A loop glutamate, the last of three consecutive acidic residues, marks this site on a response regulator from Rhodobacterales. Beside it, a helix presents hydrophobic side chains and further carboxylates. The binder is an antibody Fv. All structures and binding outcomes here are computed predictions, not measurements.

Target, possibly a single domain of the protein: MKDRAVLCLDDEVLVAIDMADMLSENGFSDVSTAFTLRSAAELLERKEIGLAILDVNLGHGETSFEIARRVEEAGGTVVFASGYGAAQLPEEFRGNTILSKPIHERALTAALDRLE

Starting Fv: VH: QVQLLESGGKLVKPGGSLRLSCAASGFTFSIYEDIWIRQAPGKGLEWISYISRKGTTIIYADSLMGRFTISRDNAKNSLYLQMNSLRTEDTAVYYCARRPFNPSEESNDFEIERHWGQGTLVTVSS VL: DIVMTQSPLSLPVTPGEPASISCRSSQSLLSSVGINLLEWYLQKPGQSPQLLIYLVSNRASGVPDRFSGSGSGTDFTLKISRVEAEDAGVYYCMQIRRLRHTFGGGTKVEIK

A model of the two together, with the target as the first chain:
Amino acid sequence: MKDRAVLCLDDEVLVAIDMADMLSENGFSDVSTAFTLRSAAELLERKEIGLAILDVNLGHGETSFEIARRVEEAGGTVVFASGYGAAQLPEEFRGNTILSKPIHERALTAALDRLE
Amino acid sequence: QVQLLESGGKLVKPGGSLRLSCAASGFTFSIYEDIWIRQAPGKGLEWISYISRKGTTIIYADSLMGRFTISRDNAKNSLYLQMNSLRTEDTAVYYCARRPFNPSEESNDFEIERHWGQGTLVTVSS
Amino acid sequence: DIVMTQSPLSLPVTPGEPASISCRSSQSLLSSVGINLLEWYLQKPGQSPQLLIYLVSNRASGVPDRFSGSGSGTDFTLKISRVEAEDAGVYYCMQIRRLRHTFGGGTKVEIK
Repeated sequence: MKDRAVLCLDDEVLVAIDMADMLSENGFSDVSTAFTLRSAAELLERKEIGLAILDVNLGHGETSFEIARRVEEAGGTVVFASGYGAAQLPEEFRGNTILSKPIHERALTAALDRLE
Repeated sequence: QVQLLESGGKLVKPGGSLRLSCAASGFTFSIYEDIWIRQAPGKGLEWISYISRKGTTIIYADSLMGRFTISRDNAKNSLYLQMNSLRTEDTAVYYCARRPFNPSEESNDFEIERHWGQGTLVTVSS
Repeated sequence: DIVMTQSPLSLPVTPGEPASISCRSSQSLLSSVGINLLEWYLQKPGQSPQLLIYLVSNRASGVPDRFSGSGSGTDFTLKISRVEAEDAGVYYCMQIRRLRHTFGGGTKVEIK
């Protein structure tokens, strides 16, 4: 898992960077950040993402669900980050792991261990 | 021109409560993340809390011991700090500061700037 | 928390001479996206703090070019090439590498 390319998507730049740093500090060697749907979509055209940590609400009425579908269709794993619970997720994602913001290292590592 | 104005600072007895407000004008407040900072008389600057643009990520300094609550109302371009169980060591000038993190739609570039208010004095004394 | 240590604590300066202020962090401020997340502020007597430098070396709007910032990792420097009377005040560094931000203790610049 830690050799897989990781995408951290959040329109809140410092939050996205904080998540990426946490993953890098936990041994993930290929971590990318995106702050918009457009930049995330462009990244997916250049790189196969094995794990995506996606904020649900990206502002301006936009959600990360399109990116989530693309990652999963390519065989990757999607974890959602949210200030809310699973109720805001479409039925197709209700089985996905959700991390409550703010995300602490212990919660992240526990969630990633369960994905094995 | 961006302007931030804190209000609500006054004299309060220990154990009391007080709500500070920070009003923004000159641009849309909802695009930016915000922080509260305080400065005790004759002392340096102390960061006390952070709230993300959407209000979904909130972090406090450990020294607050859960006594303060940050919130925002994007429709009113306002930031709030609810202060409870006040102690004499909470006496300080309180500043709001806004950090505009605006990612570029064309790339992963972003800019960061900070705007500070004028401060509002909170005095906690019997 | 990341501890920010500034030196010197007090810096008397003759007008027209250079000044240099050091800020050291207990942990690297270099993020995984390749940028150092450090800011410099000036608080003039009787005023609120104002941003001088963001992301180590970028001057904020309206800041004169006599101010420059440099450094990486854990060691950062603010320089004033020729100090003017209006530069008197207390200078602070602040890290934003963590959402739990921290300030340095401050450096008081006084005009002799």

Binder residues carry H: (heavy chain) or L: (light chain), and target residues have no prefix. Numbering is sequential along each chain and follows no antibody scheme. Each round is compared with the baseline, the best design so far.

## Round 1

If H:Ser52Arg/H:Phe101Lys/L:Leu37Thr is introduced, the binder is predicted to bind far worse. In the starting design, H:Ser52 in CDR-H2 hydrogen-bonds to Glu12, H:Phe101 in CDR-H3 rests against Val13 and Leu14, and L:Leu37 in CDR-L1 grazes Leu14 and Ile17. The variant cannot be placed reliably on the target. Crowding at Glu12 and lost hydrophobic cover are plausible causes, but the swaps cannot be separated. The starting design remains the baseline.

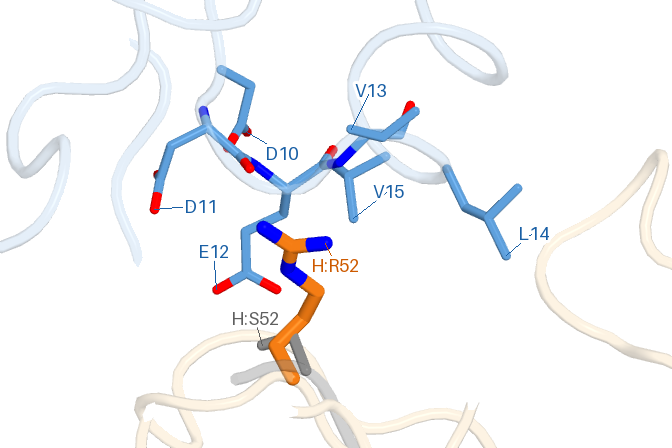
H:Ser52Arg, overlaid on the earlier pose near Asp11, Glu12 and Val13, with the old side chain gray, the new one orange and target residues blue. In every panel, a dashed line is a polar contact in that particular model; the text counts only contacts that most of the models share.

## Round 2

H:Ser104Asp/L:Ser31Gly/L:Arg98Met sharply lowers predicted affinity. Both serines lie at the margin, H:Ser104 by Thr36 and L:Ser31 by Ile17 and Asp21, while L:Arg98 in CDR-L3 forms a salt bridge with Glu25. Again, no dependable pose emerges. Removing a positive charge and adding a negative one may be unfavorable against this acidic surface. The swaps are discarded.

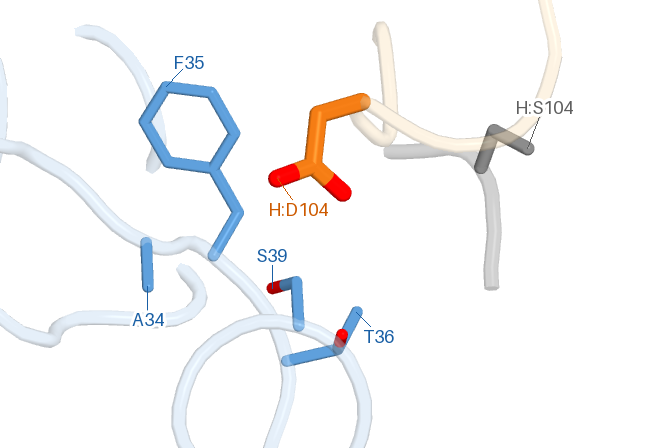
H:Ser104Asp, overlaid on the earlier pose beside Phe35, Thr36 and Ser39.

## Round 3

Incorporating L:Ser32Val is expected to boost affinity. The CDR-L1 serine contacts only Asp21, largely through hydrogen bonds. Valine keeps the backbone hydrogen bond and lies against Ala20, Asp21 and Ser24, while neighboring L:Ser31 gains a hydrogen bond to Asp21. Broader packing along the helix probably outweighs the lost hydroxyl. This variant becomes the baseline.

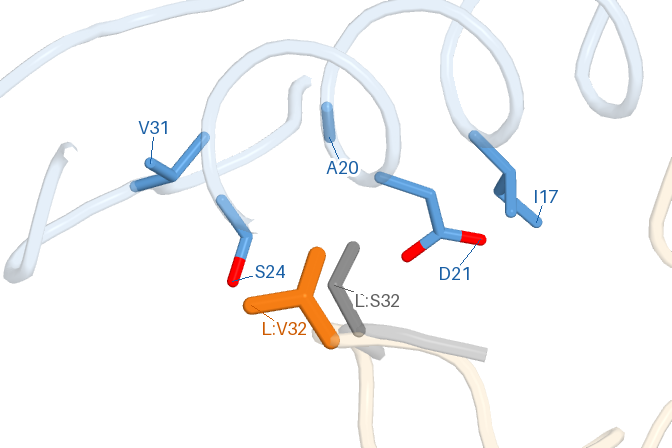
L:Ser32Val with Ala20, Asp21 and Ser24.

## Round 4

For H:Ile31Val/H:Asn108Gln, the computed call is that binding stays about flat. In the current baseline, H:Ile31 in CDR-H1 only brushes His60, as H:Asn108 in CDR-H3 does Phe35. Neither replacement holds a lasting contact, and the L:Ser31 hydrogen bond disappears. These peripheral contacts seem to contribute little, and the baseline is unchanged.

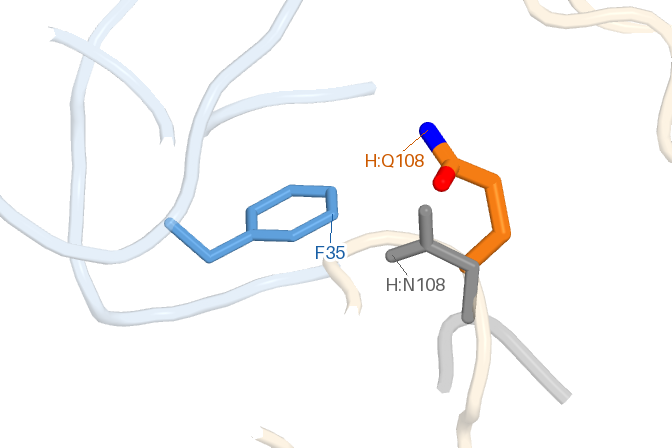
H:Asn108Gln near Phe35.

## Round 5

It would seem that H:Lys54Pro leaves predicted affinity lower. This CDR-H2 lysine forms salt bridges with Asp11 and Asp55, hydrogen-bonds to the Asn57 backbone, and binds Glu12 through its own backbone. Proline, lacking both the charge and a backbone NH, retains only packing on Glu12. The lost polar network likely explains the decline, which new contacts from H:Phe101 and L:Leu99 do not offset. The lysine stays.

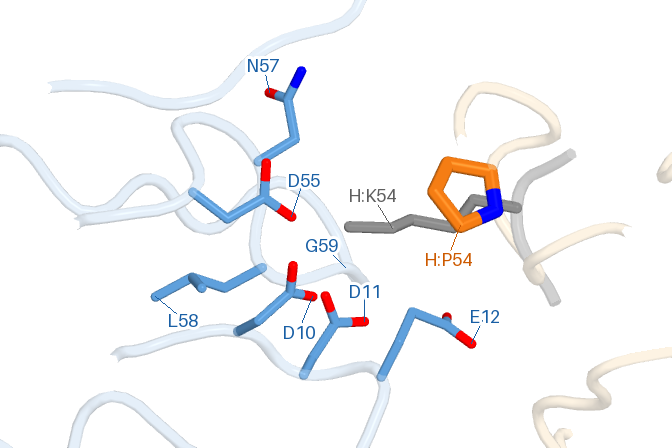
H:Lys54Pro with Asp11, Glu12, Asp55 and Asn57.

## Round 6

After H:Asp34Met/H:Glu111Lys, the binder is predicted to bind more loosely. Neither position, in CDR-H1 and CDR-H3 respectively, touches the target consistently before or after, so contacts do not explain the result. An effect on loop conformation is possible. Making the binder more positive is evidently not sufficient, even at an acidic site, and the pair is dropped.

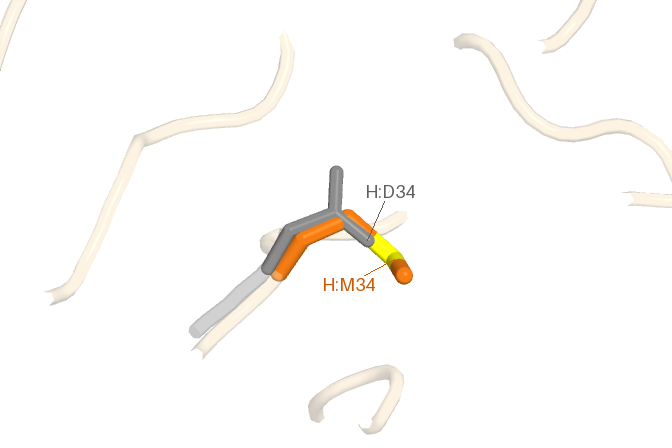
H:Asp34Met, with no target residue close enough to draw.

## Round 7

If H:Tyr50Phe is made, the binder is expected to bind about equally well. The CDR-H2 tyrosine skims Leu14 and Val15, and phenylalanine skims only Leu14. Elsewhere, H:Lys54 gains a salt bridge with Asp10 and L:Ser31 loses its hydrogen bond. The tyrosine hydroxyl appears dispensable, but removing it brings no advantage, so the baseline stands.

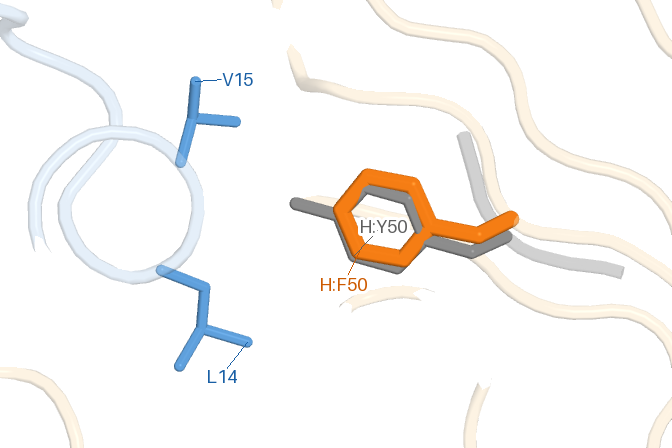
H:Tyr50Phe beside Leu14 and Val15.

## Round 8

H:Phe110Tyr keeps modelled affinity essentially unchanged. Either ring at this CDR-H3 position sits on the hydrophobic patch formed by Val13, Ile17 and Phe35. The added hydroxyl finds no hydrogen-bond partner on the target, suggesting that the shared aromatic ring does the work. Phenylalanine is retained.

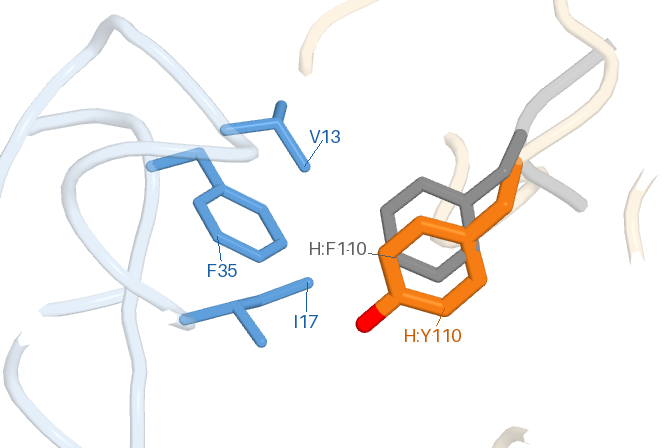
H:Phe110Tyr with Val13, Ile17 and Phe35.

## Round 9

Incorporating H:Arg53Gln/H:Ser104Pro is predicted to raise affinity. In CDR-H2, glutamine replaces the arginine's salt bridge to Asp11 with a hydrogen bond and preserves the contacts with Glu12. In CDR-H3, H:Ser104 has no persistent contact, whereas proline packs against Phe35 and may stiffen the loop. H:Lys54 also reaches Asp10, H:Thr56 meets Tyr84, and H:Glu105 meets Ala34. Neither swap can be credited alone, and both enter the baseline.

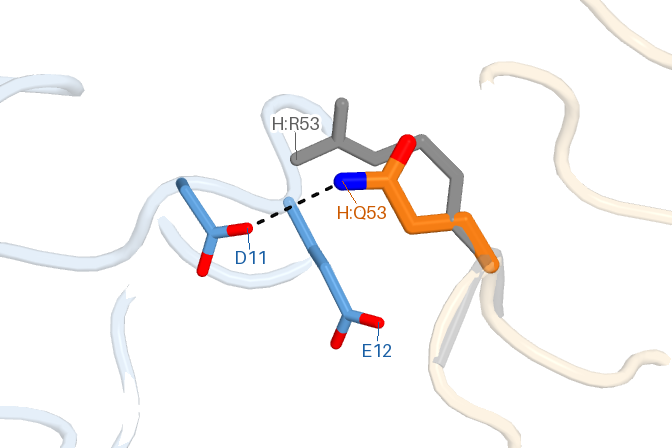
H:Arg53Gln with Asp11 and Glu12.

## Round 10

The prediction for H:Asn102Glu is that binding is roughly flat. Neither side chain at this CDR-H3 position engages the target steadily, which may be why the extra negative charge is tolerated. Nearby H:Glu105 loses its packing on Ala34 and its hydrogen bonds to the Phe35 and Thr36 backbone, at no evident cost. The swap is not carried forward.

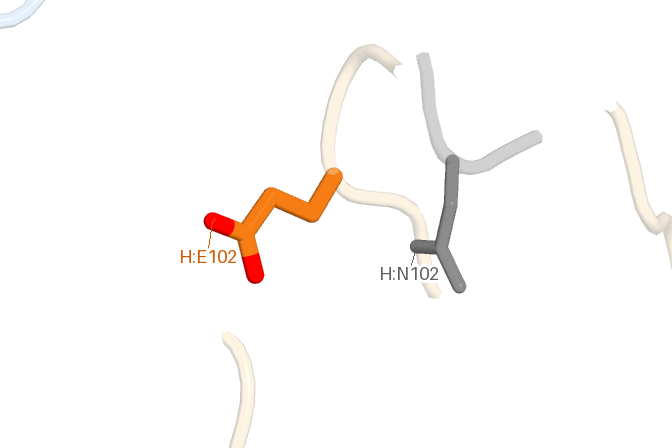
H:Asn102Glu, with no target residue within drawing range.

## Round 11

H:Glu105Pro/L:Ser31Ala/L:Arg97Lys appears to leave computed affinity lower. H:Glu105 lies along Ala34, Phe35 and Ser39 and hydrogen-bonds to Phe35, Thr36 and Ser39, all of which proline gives up. L:Ala31 cannot hydrogen-bond to Asp21 as serine does. In CDR-L3, L:Lys97 keeps the arginine's salt bridge with Glu25 but not the one with Asp21. The disengagement at H:105 is the largest visible change and a plausible cause, though it is not isolated. The baseline holds.

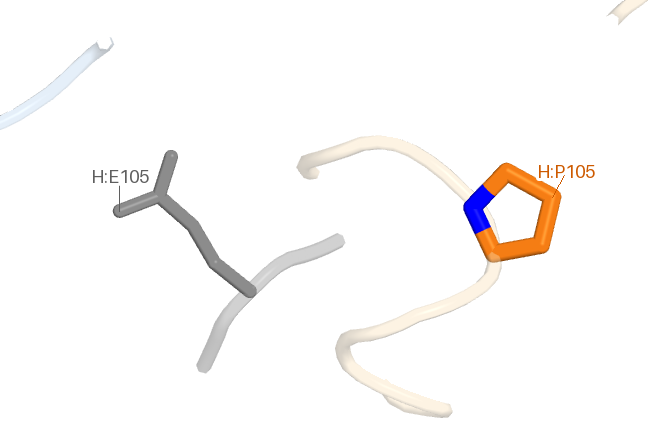
H:Glu105Pro, with the old binder overlaid on the new pose and no target residue close enough to draw.

## Round 12

After H:Thr57Arg, the modelled binder likely binds far more loosely. Arginine preserves the CDR-H2 threonine's packing on Val15 and Pro102, and adds a salt bridge with Asp18 and a hydrogen bond to the Ile103 backbone. However, three neighbors lose packing: H:Ser52 on Glu12, H:Thr56 on Tyr84 and H:Ile59 on Pro102. The long side chain may displace the loop, costing more than its new bonds return. The swap is rejected.

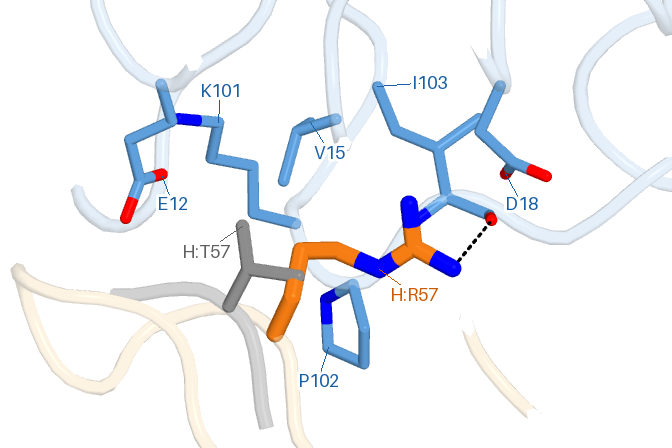
H:Thr57Arg with Val15, Asp18, Pro102 and Ile103.

## Round 13

If H:Thr57Ser is made instead, predicted binding is about the same. Without threonine's methyl group, serine makes only glancing contact with Val15, Pro102 and their neighbors, and H:Gln53 loses its hydrogen bond to Asp11. Together with the arginine result, this suggests that staying compact matters more here than packing closely. Threonine remains.

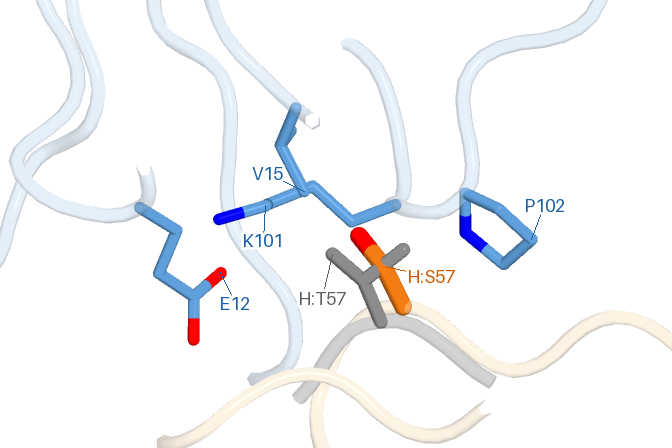
H:Thr57Ser with Glu12, Val15, Lys101 and Pro102.

## Round 14

H:Pro100Leu/H:Arg114Phe/L:Arg97Lys raises predicted affinity. The two CDR-H3 positions have no stable target contact in either form. L:Lys97 again packs on Asp21 and keeps only the Glu25 salt bridge. H:Phe110 gains packing on Phe35 as H:Pro104 loses it, and H:Ser52 and H:Gln53 each shed a contact. These changes do not readily explain the gain, which may reflect a reshaped CDR-H3. Since L:Arg97Lys also occurs in the weaker variant of round 11, its own effect is unresolved. All three swaps are adopted.

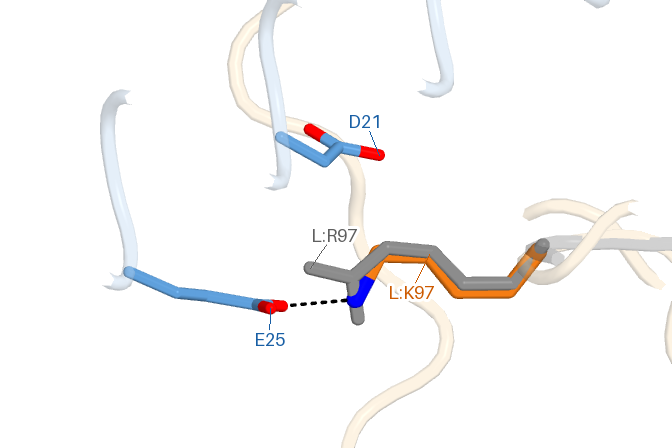
L:Arg97Lys with Asp21 and Glu25.

## Resulting design and site preferences

The best design overall is that of round 14, carrying H:Arg53Gln/H:Pro100Leu/H:Ser104Pro/H:Arg114Phe/L:Ser32Val/L:Arg97Lys. It is predicted to bind far better than the starting Fv, with a confidently modelled interface.

Final Fv: VH: QVQLLESGGKLVKPGGSLRLSCAASGFTFSIYEDIWIRQAPGKGLEWISYISQKGTTIIYADSLMGRFTISRDNAKNSLYLQMNSLRTEDTAVYYCARRLFNPPEESNDFEIEFHWGQGTLVTVSS VL: DIVMTQSPLSLPVTPGEPASISCRSSQSLLSVVGINLLEWYLQKPGQSPQLLIYLVSNRASGVPDRFSGSGSGTDFTLKISRVEAEDAGVYYCMQIKRLRHTFGGGTKVEIK

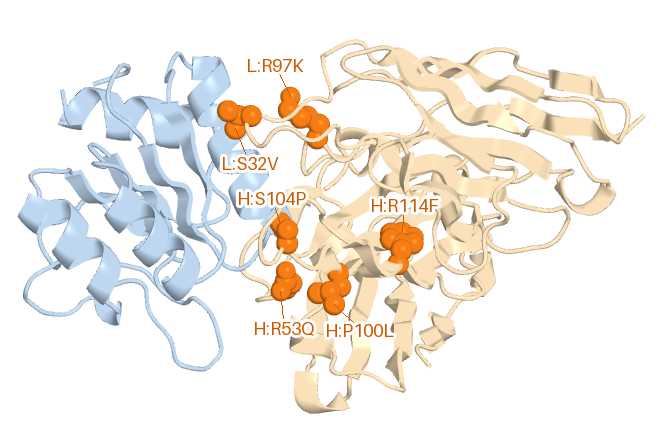
The final complex, with the target pale blue, the binder pale orange and side chains that differ from the start as orange spheres.

At the acidic cluster, the predictions favor lysine at H:54, which in the final model pairs with Asp10, Asp11, Glu12 and Asp55. Neutral polar residues accompany it, serine at H:52 and glutamine at H:53, both bonded to Glu12. Nearby H:57 suits a small side chain such as threonine or serine.

The hydrophobic patch of Val13, Leu14, Ile17 and Phe35 is covered by H:Phe101, H:Pro103, L:Val33, L:Leu99 and an aromatic ring at H:110, where phenylalanine and tyrosine perform alike. Further along the helix, the predictions favor valine over serine at L:32, the only gain traced to a single swap. They are also consistent with keeping basic residues at L:97 and L:98 opposite Glu25.

The clearest things to avoid are proline at H:54 and arginine at H:57. Combinations that put charge in place of H:Ser52 and H:Phe101, remove L:Arg98, or place proline at H:105 also fare poorly, although the individual swaps are untested. Added positive charge is no guarantee of tighter predicted binding, and it appears most useful where it fits without disturbing neighboring contacts.